# Reading a minibinder's interface with YjhB through its mutants

The target is the bacterial ADP-ribose pyrophosphatase YjhB, of the NUDIX family.

Target sequence: MSDTTHFQYCQKLVVIDPAANRVLLARRKGEADYDGVYSLIGGKMETTDGSILDAIRREKEEEIGKAPTISIAEDISYNVHFRKKDGNSMILPHFYAEYEGGDIELNDEYSDYAWVPVDQLGEFEPKIDTIPAAVRWATEIGATVKKSRGLTRL

Starting minibinder: MILFSKRFPDGSELRIYIEGGKIYVEVDDGKEESVSNEISFREGKVALESLLSALRTIRWAAEDMGSKDAEEAAKELEKIVEELIEELS

Folding the sequences together gives this model.
């Protein structure tokens, strides 16, 4: 067993369709953990990414294709940090994102996707446990962005 | 640079600090979990509105953790930031 790797850094996009107040969740497949569970899109930053934004662009294009128009609030993030029972730590930075249209074309990491109304999220299962708090945060950020901030097109 | 740091009798801690060109608003339950908002610098009212949102969401995180003292401290800081935003309007 290696004693050098205790952290997983997984950036996530909370993608909101603001016209319908729905969040994009994608169903994972082909993994030992969380197979068949809905999650936020995103993933690990790789050593070849030039920045967090570069990693987010890469993950978005890989996971849902180039056609969807997605813009993010890159200047603020919601970071959840906790330690799992196996000794690994999870660091999940979350970024607010808005969907403006375009067909979603999933890659092989996901079997399907759903636009889940925010007010029905608590009953939507199976999903990753951190999603409800992240979506509540994203709703707050969405209101703040409209008052004072532009978004960055991915 | 630490702007606010307080550890409470229940072991939790609320922190606001500036590092690496960013503002951090964090709550730590004193055990295994912490939540933070990380905000890149903005000037003036825009930075304050982001700070207000961060304090609000950290108050929610403190509530979820059962960290009542941190939750109350975040409420008080929210009010101060709201007043600052009004003064700059």

Every structure and outcome below is a computed prediction, with no lab measurement behind it.

## The pairing strand, its loop and the helix

Mutant E43A is predicted to be a far poorer binder than its parent, the starting design. The binder's Glu43 sits in a loop and has no stable contact with the target, yet with alanine there the binder cannot be placed reliably. The contacts do not explain the loss.

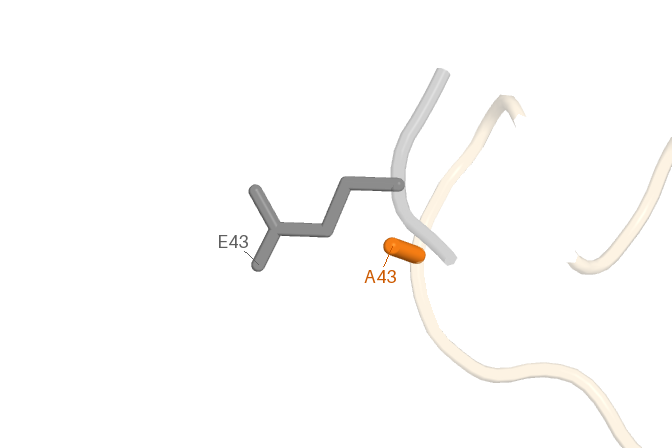
E43A, with the old side chain gray and the new one orange; target residues, blue in these close-ups, are too distant to appear here. Throughout, dashed lines are the polar contacts of just the one model drawn; a bond that most other predictions lack is treated as absent in the text.

N37S falls far short of the parent in predicted binding. Asn37 lies on the binder's fourth strand, which pairs with a target strand, and it hydrogen-bonds to the target's Trp137. With serine, no convincing complex forms, perhaps because the shorter side chain cannot reach the tryptophan.

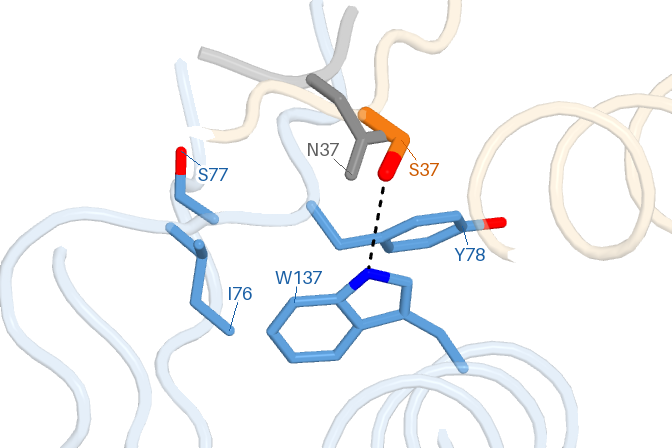
N37S beside target residues Ile76, Ser77, Tyr78 and Trp137.

R42E is computed to be very unfavorable for binding. In the parent, Arg42 of the binder's loop rests against the target's Asp75 and forms a salt bridge with it. Glutamate would put acid next to acid, a likely reason the mutant finds no dependable position on the target.

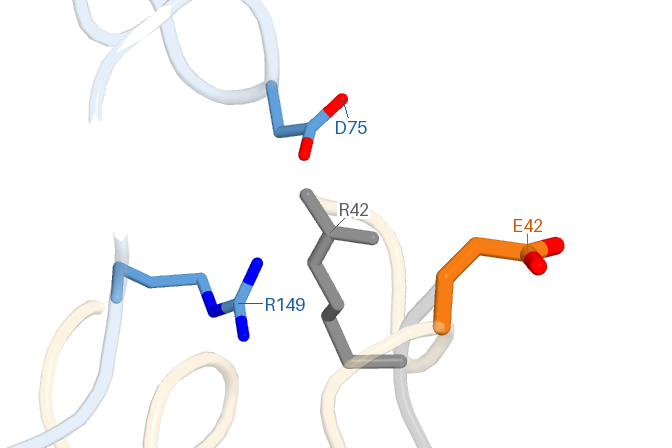
R42E laid onto the parent's pose, with target residues Asp75 and Arg149.

The I39K mutant is expected to engage the target much less strongly than the parent does. Ile39, on the binder's pairing strand, makes a hydrophobic contact with the target's Ile76. Lysine leaves the docking uncertain, plausibly because its charge is costly to bury there.

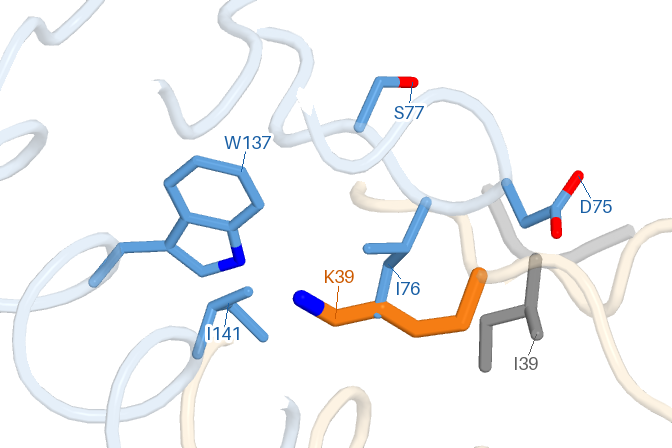
I39K overlaid on the parent's pose, near target residues Ile76, Trp137 and Ile141.

E49W behaves as a severely compromised binder in the prediction. Glu49, on the binder's first helix, only grazes the target's Thr144 and Lys147, but the mutant has no well-defined binding mode. Either the added bulk or the lost charge could be responsible. The starting design remains the parent.

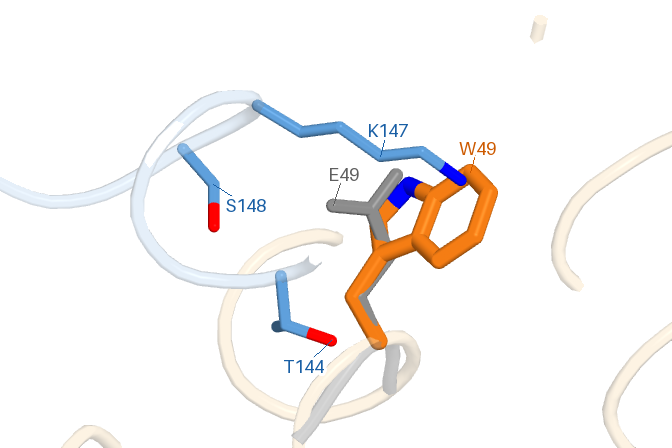
E49W laid onto the parent's pose, with target residues Thr144, Lys147 and Ser148.

## The middle of the pairing strand

E38S outperforms the parent in predicted binding. The binder's Glu38 makes a backbone hydrogen bond with the target's Ser77 and also bonds to its Asn79. Serine preserves these links and adds a hydrogen bond to Ser77, while the binder's nearby Ser36 gains one to Asn79. A small hydroxyl side chain seems to suit this polar stretch, where the partners lie close to the backbone. E38S is carried forward into the new parent.

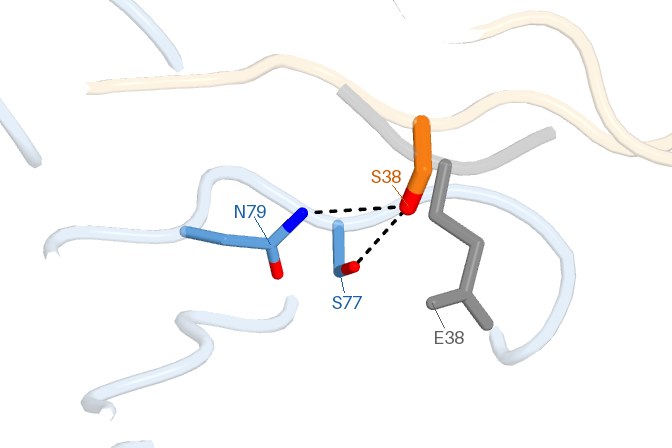
E38S opposite target residues Ser77 and Asn79.

S38L is modelled as unfavorable for binding. Leucine keeps the backbone pairing with the target's Ser77, but its hydrocarbon side chain cannot replace serine's hydrogen bonds to Ser77 and Asn79. Their loss probably contributes to the drop.

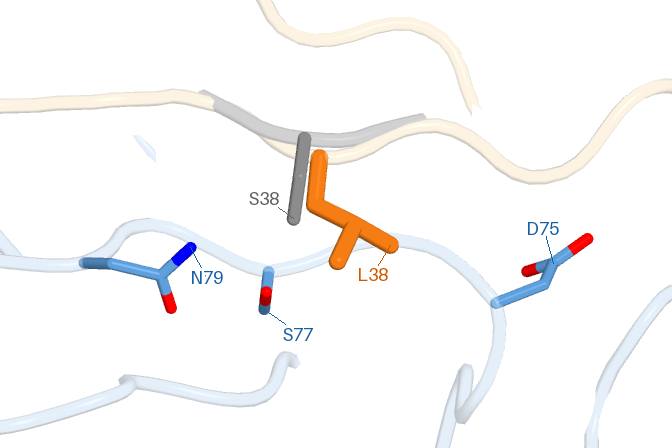
S38L with target residues Asp75, Ser77 and Asn79.

The I39H mutant is predicted to hold the target far more weakly than the parent. Histidine still lies against the target's Ile76, but other contacts disappear: binder Asn37 loses its bond to target Trp137, and binder Arg42 and Val46 come away from target Arg149 and Ser148, respectively. A flat, polar ring may fit poorly enough to unsettle its neighbors.

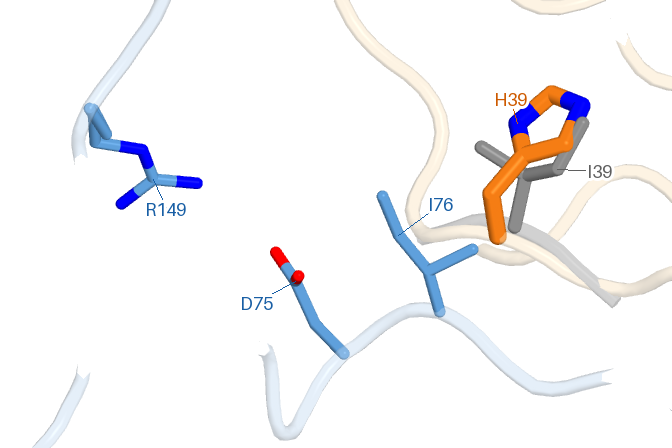
I39H among target residues Asp75, Ile76 and Arg149.

I39K, now made alongside Ser38, again gives a much poorer predicted binder. Where isoleucine nestles against the target's Ile76, lysine yields no trustworthy complex. The extra hydrogen bonding next door apparently cannot make up for a charge here.

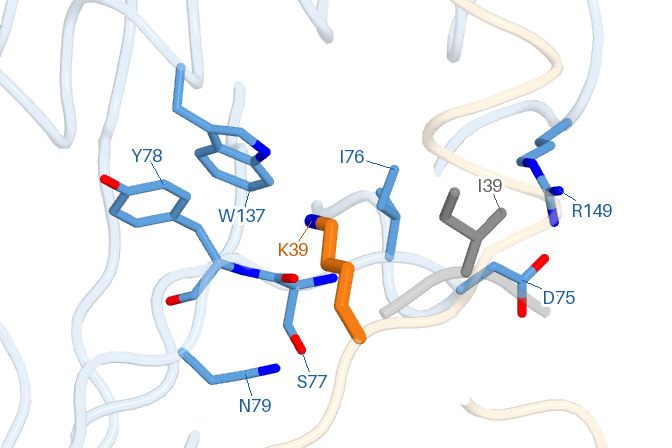
I39K laid onto the Ser38 parent's pose, with target residues including Ile76, Tyr78 and Trp137.

## The helix face and the strand beside it

W60R underperforms the parent by a wide margin in the prediction. Trp60, on the binder's helix, lies across the target's Arg136 and Glu140, and the mutant cannot be docked with any certainty. Arginine could in principle pair with Glu140, but it gives up the broad aromatic surface and may be repelled by Arg136.

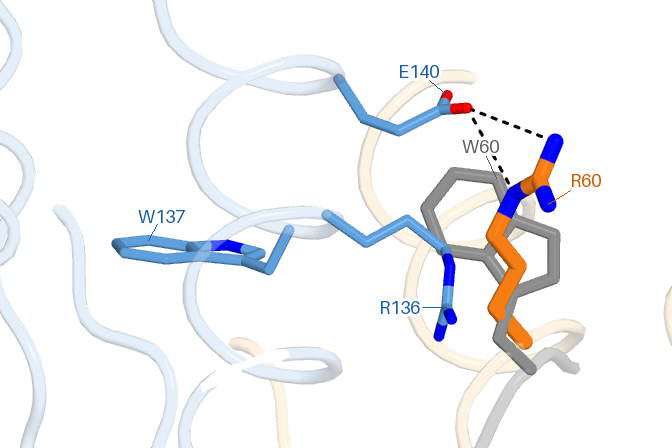
W60R facing target residues Arg136, Trp137 and Glu140.

S38N is unfavorable for computed binding. Asparagine reproduces serine's hydrogen bonds to the target's Ser77 and Asn79, and the binder's Ser40 even gains one to the target's Asp75. The contacts therefore do not account for the result, although serine's smaller size may matter.

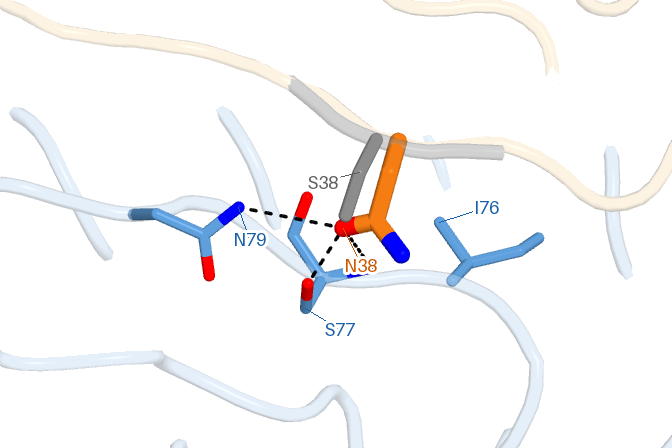
S38N beside target residues Ile76, Ser77 and Asn79.

The I39Q mutant is expected to engage the target less strongly than the parent. Glutamine retains contact with the target's Ile76 and hydrogen-bonds to its Arg149, and binder Ser40 picks up a bond to target Asp75. As with histidine, however, the binder's Asn37 and Val46 lose their hold on the target's Trp137 and Ser148. New polar bonds seem a poor trade for isoleucine's hydrophobic fit.

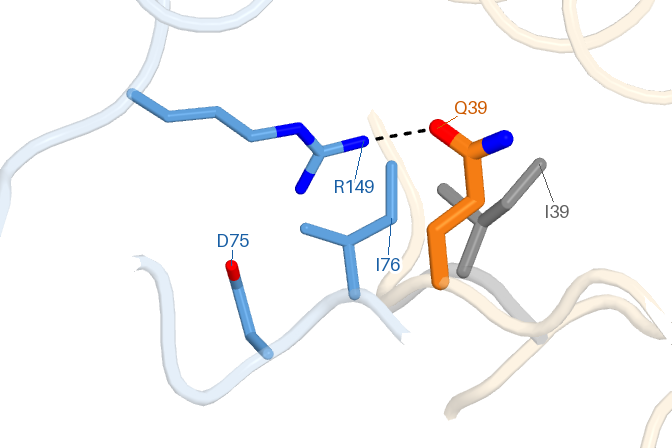
I39Q with target residues Asp75, Ile76 and Arg149.

S50Y behaves as a greatly improved binder in the prediction. Ser50, on the binder's helix, only brushes the target's Thr144 and Arg149, whereas tyrosine packs against Asp75, Ile76 and Thr144. The ring probably fills spare room between the target's strand and helix. The binder's Arg42 also loses contact with the target's Arg149, which may ease repulsion between their positive charges. The parent now carries E38S and S50Y.

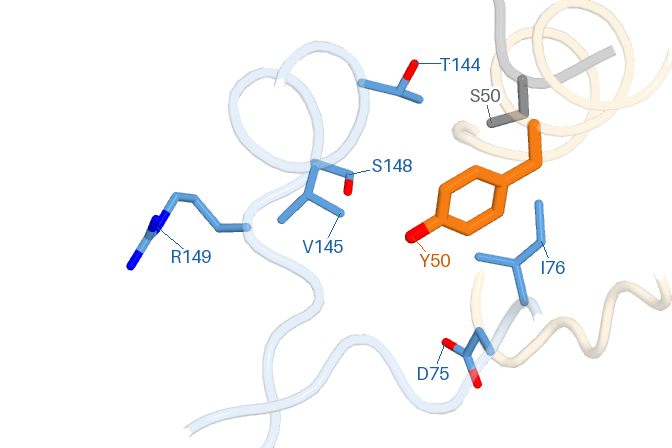
S50Y surrounded by target residues including Asp75, Ile76, Thr144 and Arg149.

N37Y ranks far below this parent in modelled binding. Tyrosine exchanges asparagine's hydrogen bond to the target's Trp137 for packing against Ile76, Trp137 and Ile141, while the binder's Thr57 loses contact with target Glu140 and touches target Tyr78 instead. Since both a smaller and a larger replacement fare badly, asparagine's particular reach and hydrogen bond appear important.

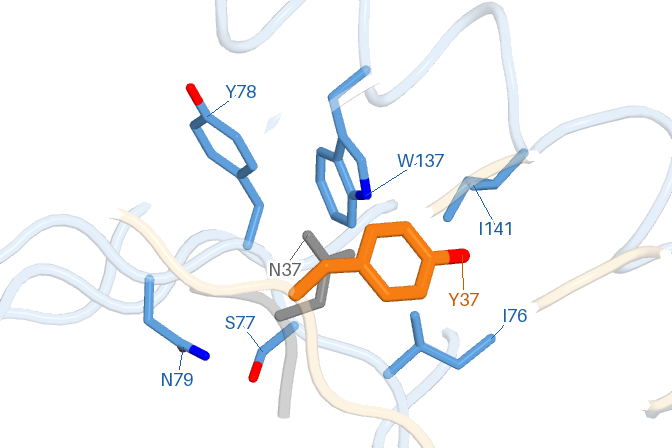
N37Y near target residues Ile76, Tyr78, Trp137 and Ile141.

## The rim of the interface

S34Y is predicted to be about neutral for binding. This binder strand position keeps its backbone hydrogen bond with the target's His81, and the new ring leans on that histidine too. Elsewhere, a salt bridge that the parent makes between binder Glu49 and target Lys147 is lost. The changes may offset each other, or the backbone may be what counts here. Ser34 stays.

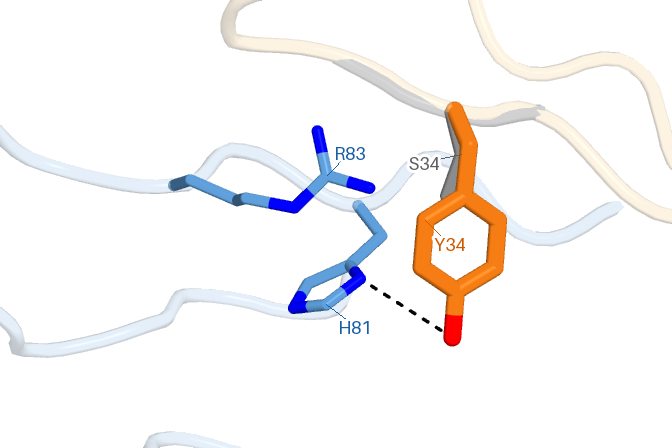
S34Y next to target residues His81 and Arg83.

The E43A mutant, this time built on Ser38 and Tyr50, is computed to engage the target more strongly than its parent. The binder's Glu43 has no lasting contact, while alanine settles against the target's Asp75. Removing a negative charge near that aspartate may help, but the same substitution is very harmful in the starting design, so any such benefit seems to depend on the surrounding residues. E43A is carried forward.

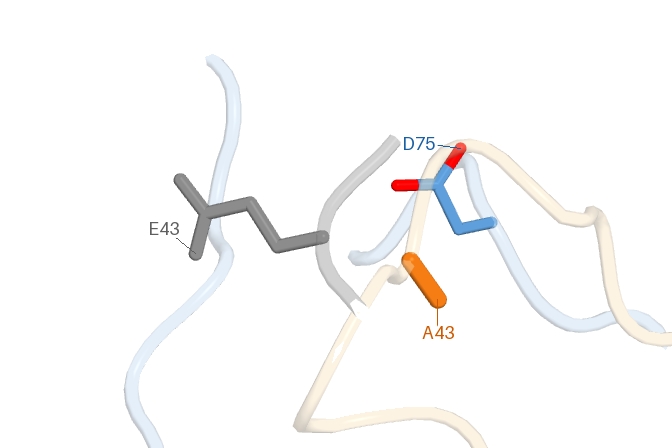
E43A by the target's Asp75, with the parent binder laid onto the new pose.

E49S is predicted to be a much weaker binder. Serine, like glutamate, scarcely meets the target's Thr144, yet the whole binder shifts. Its Glu32 and Ser34 lose their backbone bonds to the target's Arg83 and His81, and its Val35 leaves the target's Tyr78. Local contacts do not explain this distant effect, and Glu49 is retained.

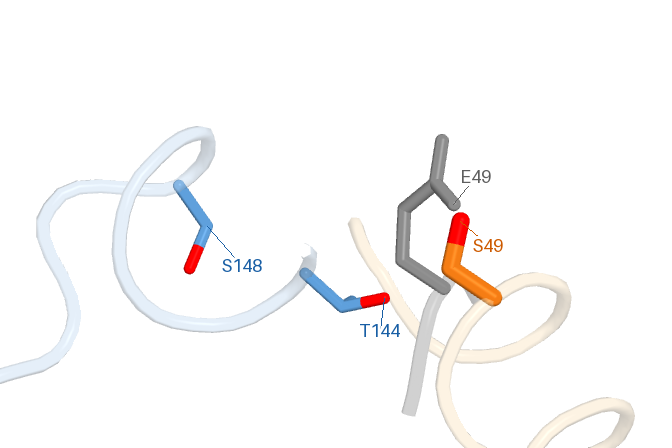
E49S with target residues Thr144 and Ser148.

## What YjhB asks of a binder

The best design overall combines E38S, E43A and S50Y. Its interface is modelled with confidence, and its predicted binding is far better than that of the starting design.

Final sequence: MILFSKRFPDGSELRIYIEGGKIYVEVDDGKEESVSNSISFRAGKVALEYLLSALRTIRWAAEDMGSKDAEEAAKELEKIVEELIEELS

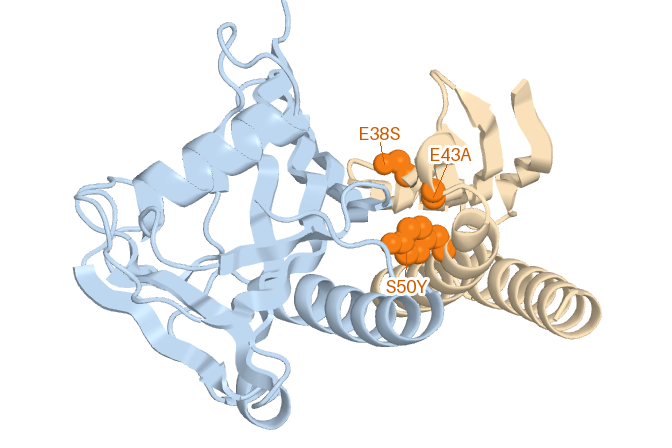
The final complex, with the target pale blue, the binder pale orange and the side chains changed by E38S, E43A and S50Y as orange spheres.

The predictions favor a binder that pairs, backbone to backbone, with the target segment from Asp75 to Arg83, using alternate binder residues from 32 to 40. Along that stretch they prefer a small hydroxyl at 38 for the target's Ser77 and Asn79, asparagine at 37 for its Trp137, and hydrophobic isoleucine at 39 for its Ile76. Position 34 accepts either serine or tyrosine.

On the binder's helix, they favor aromatic rings at 50, spanning the target's Asp75, Ile76 and Thr144, and at 60, covering its Arg136 and Glu140. The binder's Ser53, Arg56 and Thr57 also gather around Glu140, though no mutant tests them. In the binder's loop, they favor positive Arg42, which pairs with the target's Glu74 in the final design, and a small alanine at 43 once Ser38 and Tyr50 are present.

The predictions argue against polar or charged residues at binder position 39, an acid at 42, arginine at 60, serine or tyrosine at 37, and larger side chains at 38. They also favor leaving Glu49 alone: a residue that hardly touches the target is not necessarily free to change.